# A nanobody interface with a DUF4913 protein

The starting design is a 118-residue nanobody that sits with all three complementarity-determining regions (CDRs) against a DUF4913 domain-containing protein from Corynebacterium durum.

Target sequence: MTAKSHEFKFQTVYEFVDQFILVTYATPPSRTRSVNWAPQWWSHPEAMLRLHTLWMSYETMRKDAPATFLEPFLRLSCDYHMRYLMQEGGVFAACKKQDFDSVPLRTTPIHEEHEEKEE

Starting nanobody: QVQLVESGGGLVQPGGSLRLSCVASGFTSSNYSLNWFRQAPGKEREFVAGVTAYSGVTYYADSVKGRFTVSRDDAKNTVYLQMNSLKPEDTGVYYCKRTDFDGNDVLWGQGTQVTVSS

Co-folded model of the target and the binder:
């Protein structure tokens, strides 16, 4: 009855990245700019979120329009998020030689203005 | 020319073990993820387990986690499925699938029958 895995091209985000993302954005030796990518991409929460989202969009769009989905997927979704991941100052920018952990944005504790419960 | 051939299926009692092999020919299997699927009579194929090409990550359906192990031997162009603690619900034809880069090409093997019955 449930055949979700049968309908997917890639069974996990790891397969999607491995077989589609890494191949599609492979770095040719003649590029004029450096490519920012981390070998342990899955250890970065931003990367996992964006790539998992891309995997879901890939599978949904492929199911809906198998003959034509890839152009809008690449143009509207995939290139957008890959540019964010690989841009200077992005999550992967410092990771070319050695992966560094991502650090959450700073916050202070949120204090409720007080509420006192009556017995 | 380009094909996947599964072997190692058979009849086994509940709690038993089997090791399936998927041999690739006509292409280099280390450049592809390879996935195992199974199909019970009257049901659709379902994903069982797989392994990525470059990162070496193995992944499993919830129903087989802890019982099945995928491995690959790139020198033999082969992917294995070690199945332990087999249950009757594991009965079916097991297929190896090559996941292609583009969205249109799918390569399946012919399948190997696994029957778990007393």
């Amino acid at each position: 009855m449930t055949a979700k895995s049968h309908e997917f091209k890639f069974q996990t985000v790891y397969e999607f990245v491995d077989q589609f993302i890494l191949v599609t954005y492979a770095t040719p030796p003649s590029r004029t700019r450096s490519v920012n990518w981390a070998p342990q991409w899955w250890s970065h929460p931003e990367a996992m979120l964006r790539l998992h989202t891309l995997w879901m969009s890939y599978e949904t769009m492929r199911k809906d329009a198998p003959a034509t989905f890839l152009e809008p997927f690449l143009r509207l979704s995939c290139d957008y998020h890959m540019r964010y991941l690989m841009q200077e100052g992005g999550v992967f920018a410092a990771c070319k030689k050695q992966d560094f952990d991502s650090v959450p944005l700073r916050t202070t504790p949120i204090h409720e203005e007080h509420e006192e419960k009556e017995e | 020319q380009v094909q996947l051939v599964e072997s190692g299926g058979g009849l086994v009692q509940p709690g038993g073990s089997l090791r399936l092999s998927c041999v690739a020919s006509g292409f280099t299997s280390s450049n592809y993820s390879l996935n195992w699927f199974r199909q019970a009579p009257g049901k659709e194929r379902e994903f069982v387990a797989g392994v990525t090409a470059y990162s070496g990550v193995t992944y499993y359906a919830d129903s087989v986690k802890g019982r099945f192990t995928v491995s690959r031997d790139d020198a033999k162009n082969t992917v294995y499925l070690q199945m332990n603690s087999l249950k009757p619900e594991d009965t079916g034809v097991y297929y190896c699938k090559r996941t292609d880069f583009d969205g249109n090409d799918v390569l399946w093997g012919q399948g190997t029958q696994v029957t778990v019955s007393s």

Numbering runs sequentially along each chain and follows no antibody scheme. All structures here are computed models, and the effects on binding are estimates that no experiment has tested.

The nanobody covers a target helix bearing Y14, E15, D18 and Q19. Binder residues S33, N35 and T99 hydrogen bond to target E15, while the CDR2 backbone at positions 53 to 55 bonds to target D18. CDR3 reaches both the target loop at K9 and a hydrophobic patch around target F20.

## CDR3 and the edge of CDR2

The first variant is F101W+D102R+D105E. Binder F101 rests against target F20, V23 and T24, D102 makes a backbone hydrogen bond to target K9, and D105 has no lasting contact. The combination is predicted to stabilize the complex and becomes the current lead. W101 retains packing with target V23, but R102 only grazes K9, and binder T99 loses its bond to target E15. These contacts do not explain the gain, and no single mutation can be credited.

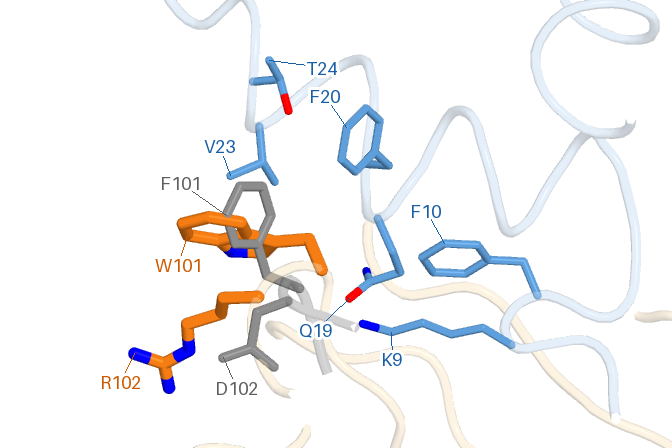
F101W+D102R near target K9, F20 and V23, with old side chains in gray, new ones in orange and target residues in blue. The close-ups each come from a single predicted structure, whose polar contacts are dashed; the text follows the consensus of the predictions, so the two can differ.

In S29F+V57I, binder S29 has no steady partner, while V57 lies against target Y14. Predicted affinity rises, and both mutations join the current lead. I57 reaches target W42 as well as Y14, and binder S55 trades its bonds to target D18 for packing against W42. Isoleucine's extra carbon may fill this aromatic corner better, although F29 could contribute without touching the target.

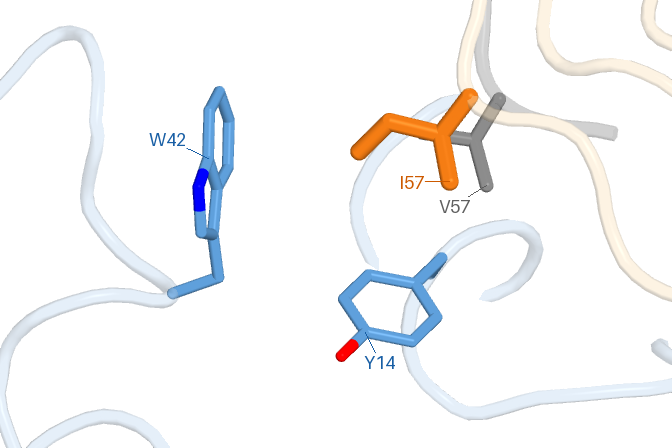
V57I beside target Y14 and W42.

## CDR1 and CDR2 along the acidic helix

S33Q+K97N replaces a serine that packs against target E15 and Q19, hydrogen bonding to E15 and, through its backbone, to Q19. Binder K97 only brushes target F8 and K9. The pair is predicted to be strongly deleterious and is dropped. No reliable binding arrangement emerges, perhaps because glutamine is too long for the space against the helix.

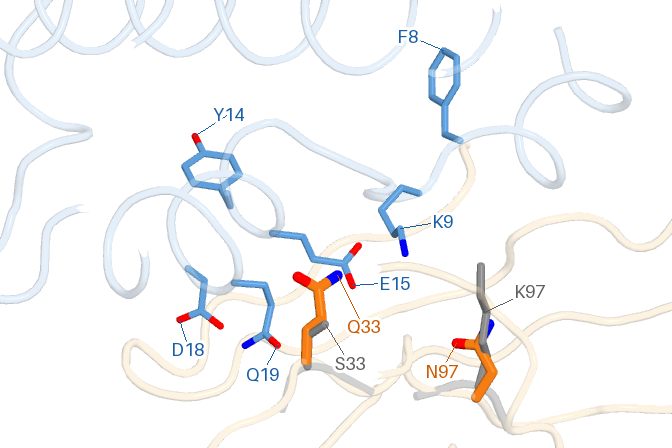
S33Q+K97N overlaid on the current lead's pose, near target F8, K9, E15 and Q19.

A53R+Y54R+S55G rewrites the CDR2 tip. Binder A53 and Y54 make backbone bonds to target D18, Y54 packs against D18 and L22, and S55 meets target W42. Predicted affinity falls sharply, so the current lead stays. R53 gains a salt bridge to target D18, but R54 and G55 have no stable contacts. The new charge pair apparently cannot repay the lost packing.

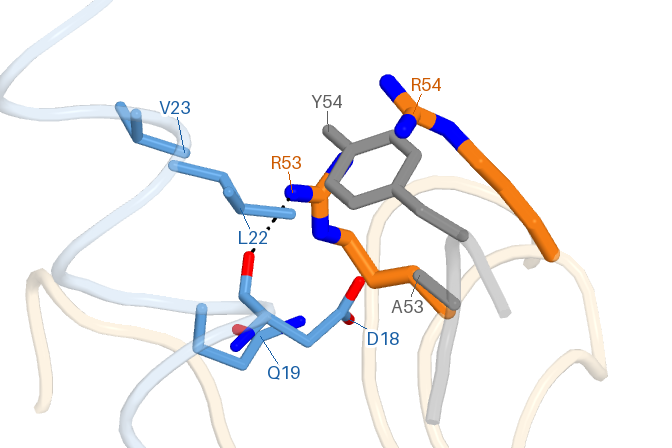
A53R+Y54R with target D18, Q19 and L22.

A53E+Y54W+Y59E alters the same two backbone partners of target D18, along with a tyrosine lying on target T12 and E15. It is predicted to destabilize the complex severely and is set aside. The nanobody cannot be placed with confidence. Repulsion is plausible, since two new carboxylates would face an already acidic helix.

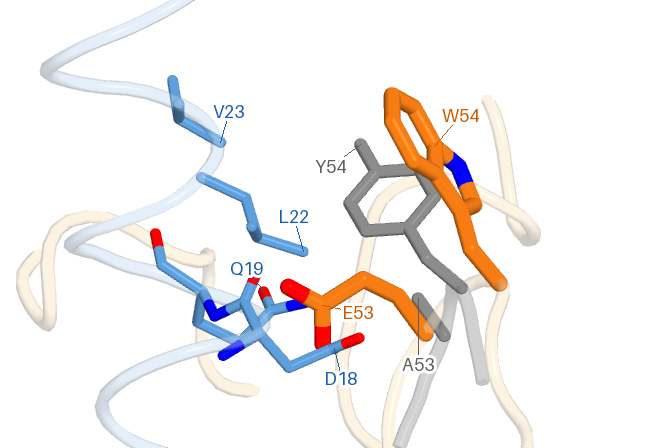
A53E+Y54W superimposed on the current lead's pose, beside target D18, Q19 and L22.

S33G+N35Y+Y54L changes two hydrogen-bond partners of target E15 and the ring that covers target D18 and L22. Predicted affinity falls steeply, and the variant is discarded. Its docking is uncertain, but disturbing two bonds to the same carboxylate may deprive the interface of an anchor.

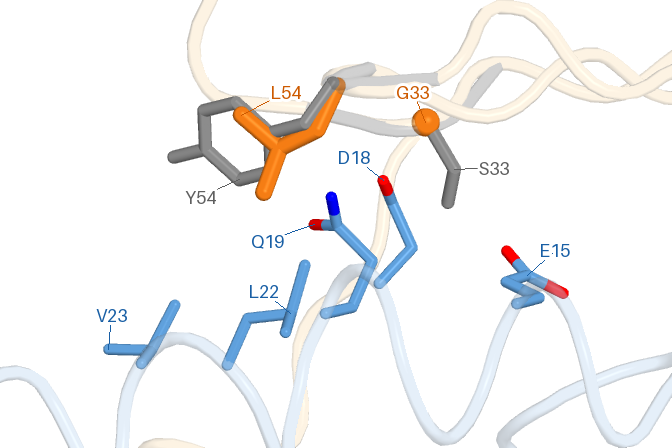
S33G+Y54L laid over the current lead's pose, with target E15, D18 and L22.

In Y32F+S33V+I57V, binder Y32 grazes target Q19, S33 bonds to target E15 and Q19, and I57 spans target Y14 and W42. The set is predicted to be deleterious and is not kept. F32 still grazes Q19, V33 retains the packing but neither hydrogen bond, and V57 no longer reaches W42. Valine thus seems to fit at position 33, though it cannot replace a hydroxyl. Either loss of contact could account for the decline.

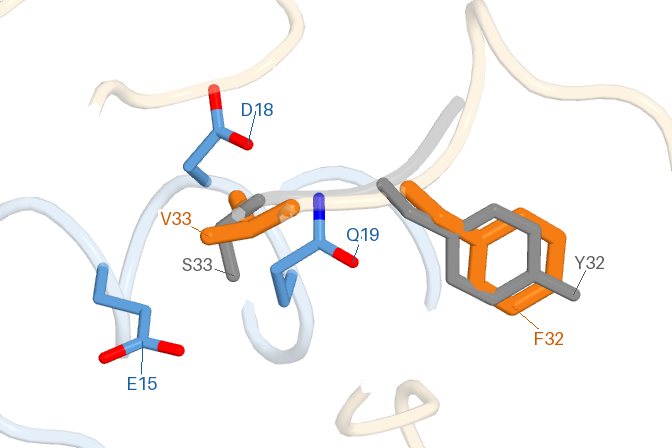
Y32F+S33V next to target E15, D18 and Q19.

S33H+T52K+Y54D changes the serine at target E15, a threonine packed against target Y14 and D18, and the tyrosine over target D18 and L22. A large fall in predicted affinity leaves the current lead in place. The model gives no dependable contacts. Histidine and lysine may crowd the helix, and aspartate may repel target D18.

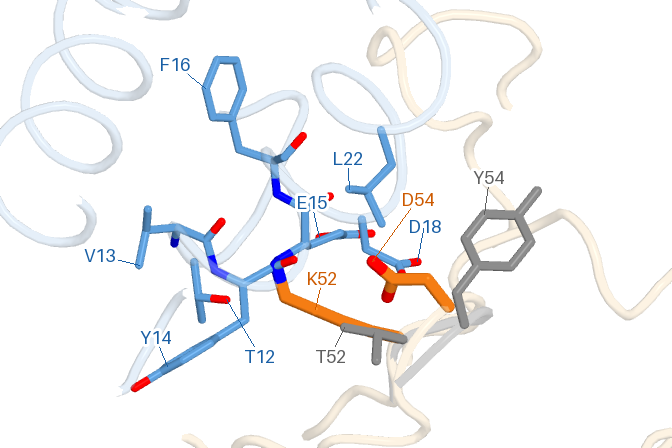
T52K+Y54D overlaid on the current lead's pose, near target Y14, D18 and L22.

Y32N+S33A+T52D again involves the light touch on target Q19, the serine bond to target E15 and the threonine against target Y14 and D18. This variant is predicted to be highly deleterious and is dropped. Its position on the target is unresolved. Alanine lacks the hydroxyl and aspartate would add negative charge beside target D18, so both are possible causes.

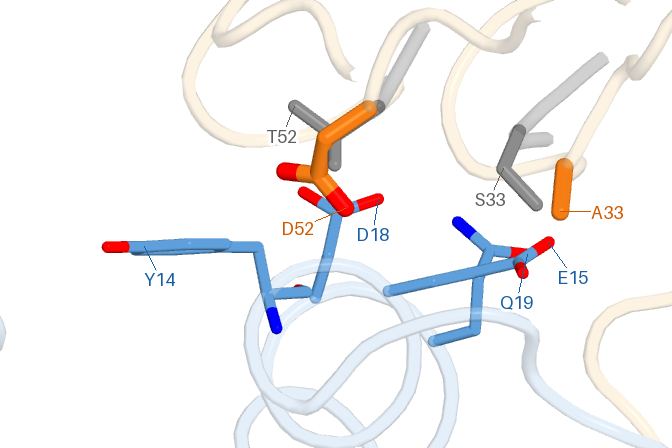
S33A+T52D placed on the current lead's pose, with target Y14, E15 and D18.

S33N+S55Q exchanges two serines, one at target E15 and Q19 and the other at target W42, for amides. It is predicted to destabilize the complex greatly, and neither mutation is retained. No trustworthy arrangement is found, which suggests that polarity alone is insufficient and that size matters at one or both sites.

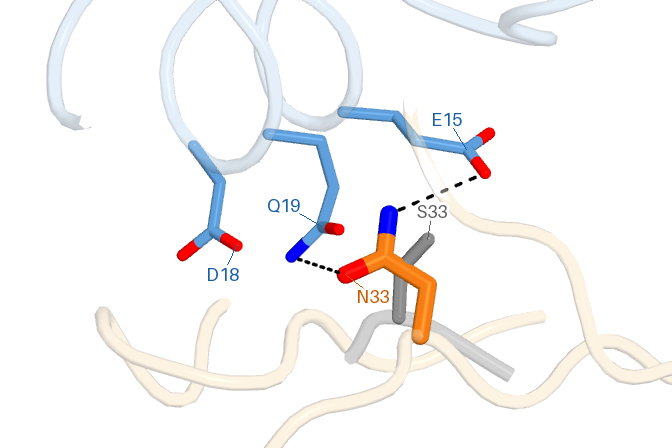
S33N with target E15, D18 and Q19.

Y32T+S55M replaces the ring that skims target Q19 and the serine against target W42. Predicted affinity falls markedly, and the current lead is unchanged. M55 packs against target D18, W41 and W42 and makes a backbone bond to D18, while binder Y54 loses target L22. Despite its added contacts, methionine may displace the CDR2 tip, or the missing ring at position 32 may unsettle CDR1.

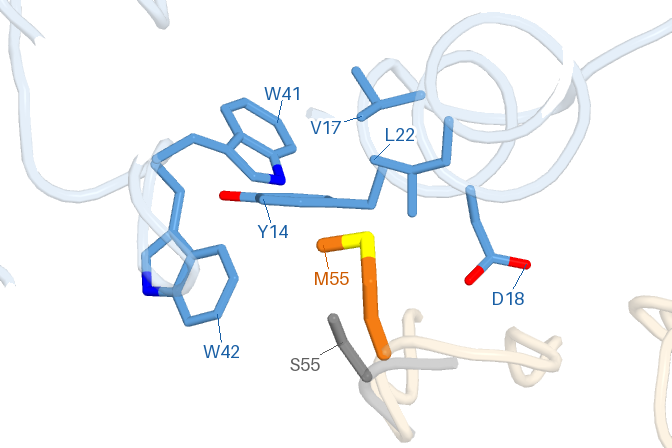
S55M among target D18, L22, W41 and W42.

## The helix and the loop at target K9

S33L+A53H+N104W alters the serine at target E15, the alanine whose backbone bonds to target D18, and an asparagine at the edge of target K9. The combination is predicted to be severely deleterious and is discarded. With no reliable docking, the cause is uncertain, but bulk at binder positions 33 and 53 could hold the loops off the helix.

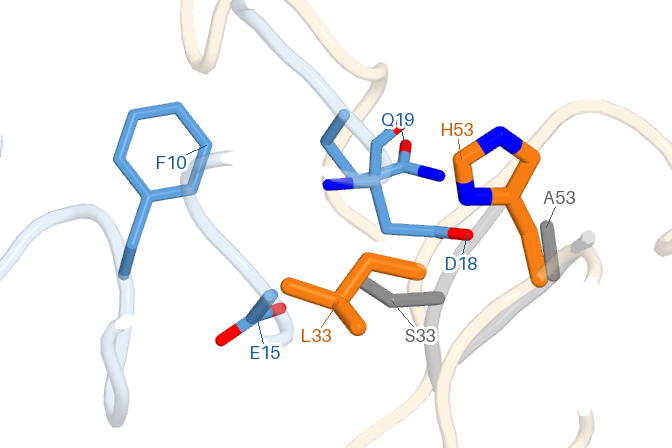
S33L+A53H superimposed on the current lead's pose, near target E15, D18 and Q19.

S33F+Y59R+G103R changes that same serine, the tyrosine on target T12 and E15, and a glycine that brushes target K9. Predicted affinity falls far below that of the current lead, which stays. The binding geometry is undetermined. Phenylalanine probably overfills position 33, and R103 would bring positive charge near the target lysine.

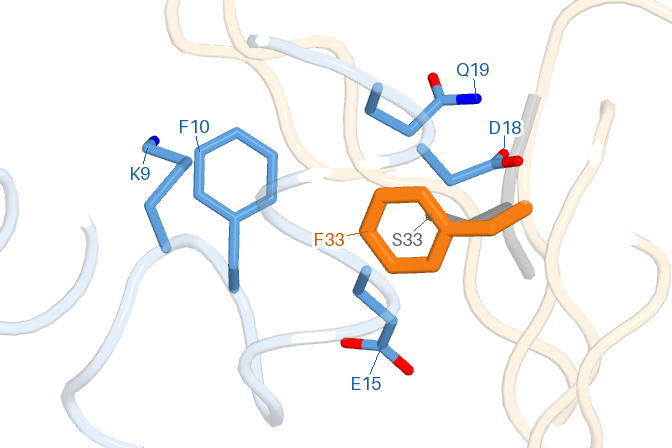
S33F with target F10, E15 and Q19.

G103E+N104D introduces acids at two CDR3 positions that only skim target K9. The pair is predicted to be beneficial and is carried into the current lead. E103 makes a backbone hydrogen bond to K9, D104 has no steady contact, and binder W101 leaves target V23. The new bond and negative charge near the lysine may both help, although no salt bridge is seen.

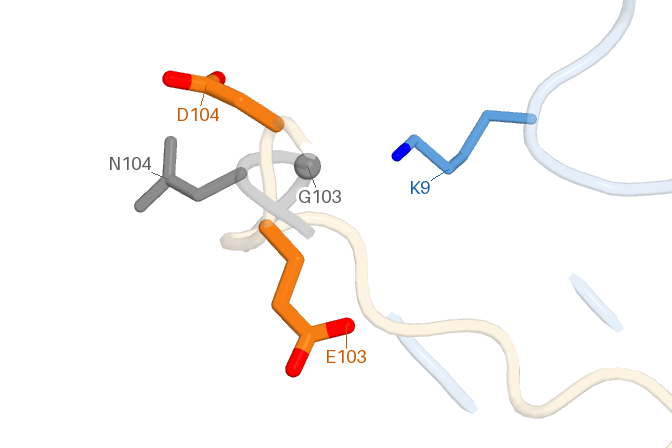
G103E+N104D beside target K9.

## Around target Q19 and W42

In N31S+L34M, binder N31 bonds through its backbone to target Q19, and L34 has no persistent contact. The change is predicted to be neutral and is not adopted. S31 keeps the bond and M34 stays off the target, consistent with neither side chain contributing much to the interface.

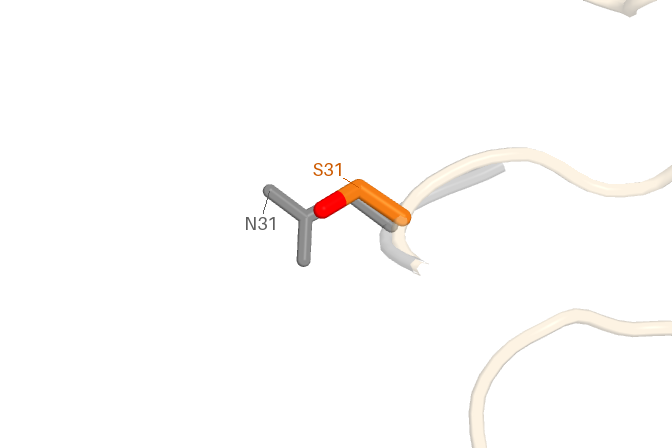
N31S, with no target residue near enough to be drawn.

S33G+S55A trims the serine bonded to target E15 and Q19 and the one packed against target W42. It is predicted to destabilize the complex, so the current lead stands. A55 still meets W42, but G33 only grazes target D18 and Q19, and binder Y59 loses target Q11 and E15. The lost contacts point to position 33 as the likelier cause.

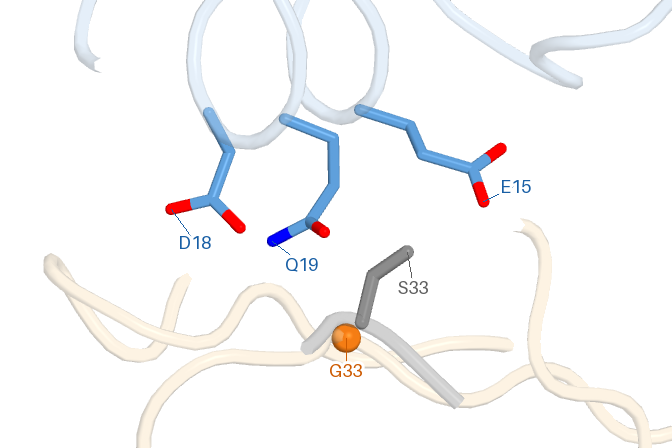
S33G near target E15, D18 and Q19.

N31S+G56L changes the backbone partner of target Q19 and a glycine with no stable contact. Predicted affinity is essentially unchanged, and the current lead is retained. S31 again preserves the bond, while L56 finds no partner. Binder S55 gains a backbone bond to target D18, perhaps offsetting the contacts that T99 loses with target E15 and Y59 with target Q11.

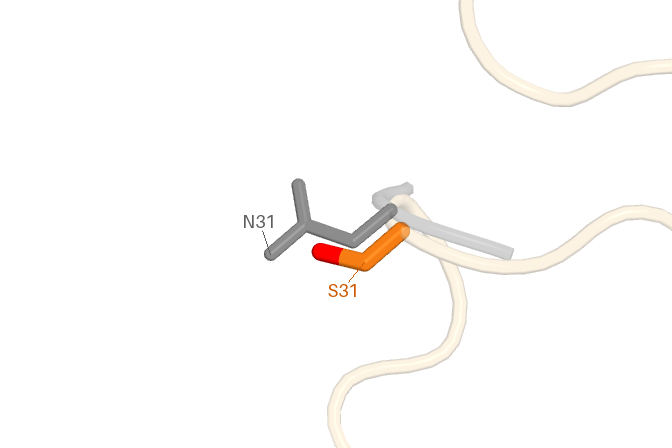
N31S in close-up, with no target residue within drawing range.

Y32E+S55G replaces the tyrosine that brushes target Q19 and the serine resting on target W42. The variant is predicted to be strongly deleterious and is dropped. E32 still brushes Q19, but G55 loses W42. Binder S33 also loses its backbone bond to target Q19, and binder Y59 and T99 give up some packing. A more flexible CDR2 or an added acid near the acidic helix could loosen the interface in this way.

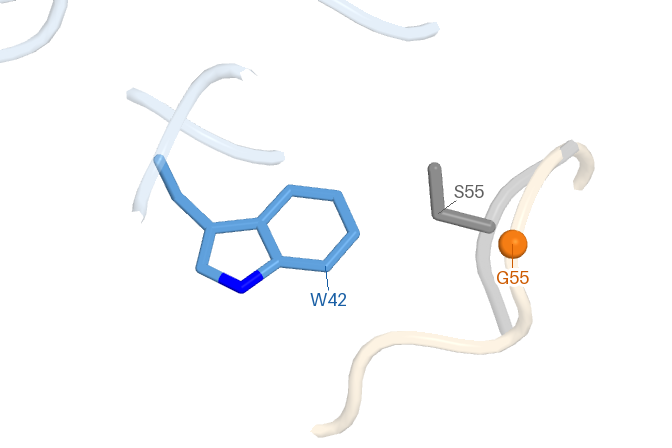
S55G beside target W42.

S33H+T52H puts histidines in place of the serine at target E15 and Q19 and the threonine at target Y14 and D18. Predicted affinity falls sharply, and neither mutation is kept. The nanobody has no well-defined placement, plausibly because two rings cannot fit where short side chains met the helix.

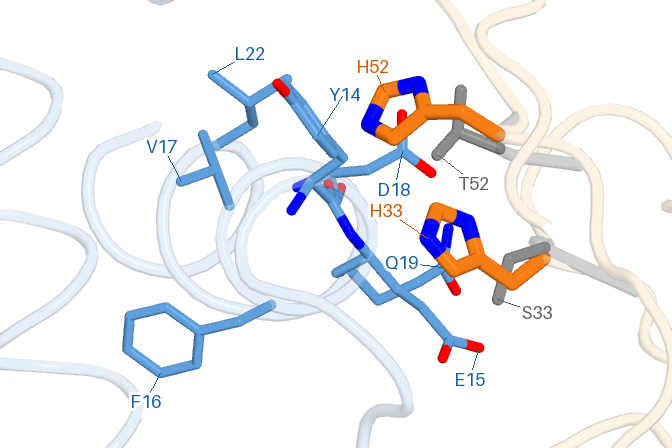
S33H+T52H overlaid on the current lead's pose, with target Y14, E15, D18 and Q19.

## The whole interface

The best design carries S29F+V57I+F101W+D102R+G103E+N104D+D105E. Its predicted affinity is far above that of the starting design, and its interface is modeled with moderate confidence.

Final nanobody: QVQLVESGGGLVQPGGSLRLSCVASGFTFSNYSLNWFRQAPGKEREFVAGVTAYSGITYYADSVKGRFTVSRDDAKNTVYLQMNSLKPEDTGVYYCKRTDWREDEVLWGQGTQVTVSS

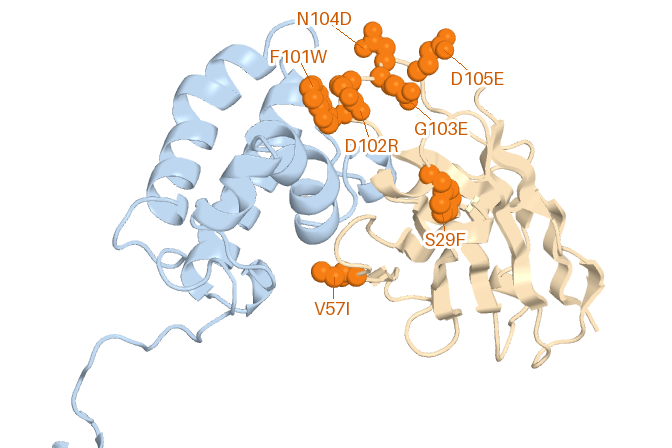
The final complex, with the target in pale blue, the binder in pale orange and side chains that differ from the start as orange spheres.

The predictions favor a close polar fit around target E15, with hydrogen bonds from binder S33, N35 and T99 and packing from Y59. Serine appears best at position 33: every variant that replaces it has lower predicted affinity, although each carries other mutations too. In CDR2, the favored pattern is compact residues at 52, 53 and 55, backbone bonds to target D18, tyrosine at 54 over target L22, and isoleucine at 57 against target Y14 and W42.

In CDR3, the favored design sets the large aromatic W101 against target F10, F20 and L70, and holds target K9 through backbone bonds from the acidic D100 and E103. The framework adds F37 against target H6, F47 against target Q11, and a salt bridge from E44 to target K4.

The predictions argue against bulk or loss of the hydroxyl at binder position 33, charged replacements at 52 to 54 or 59, and glycine or long side chains at 55. Removing the aromatic ring at 32 may also be costly. Because these mutations occur in combinations, the overall pattern is firmer than any single assignment: short side chains and intact hydrogen bonds against the acidic helix, with hydrophobic packing on either side.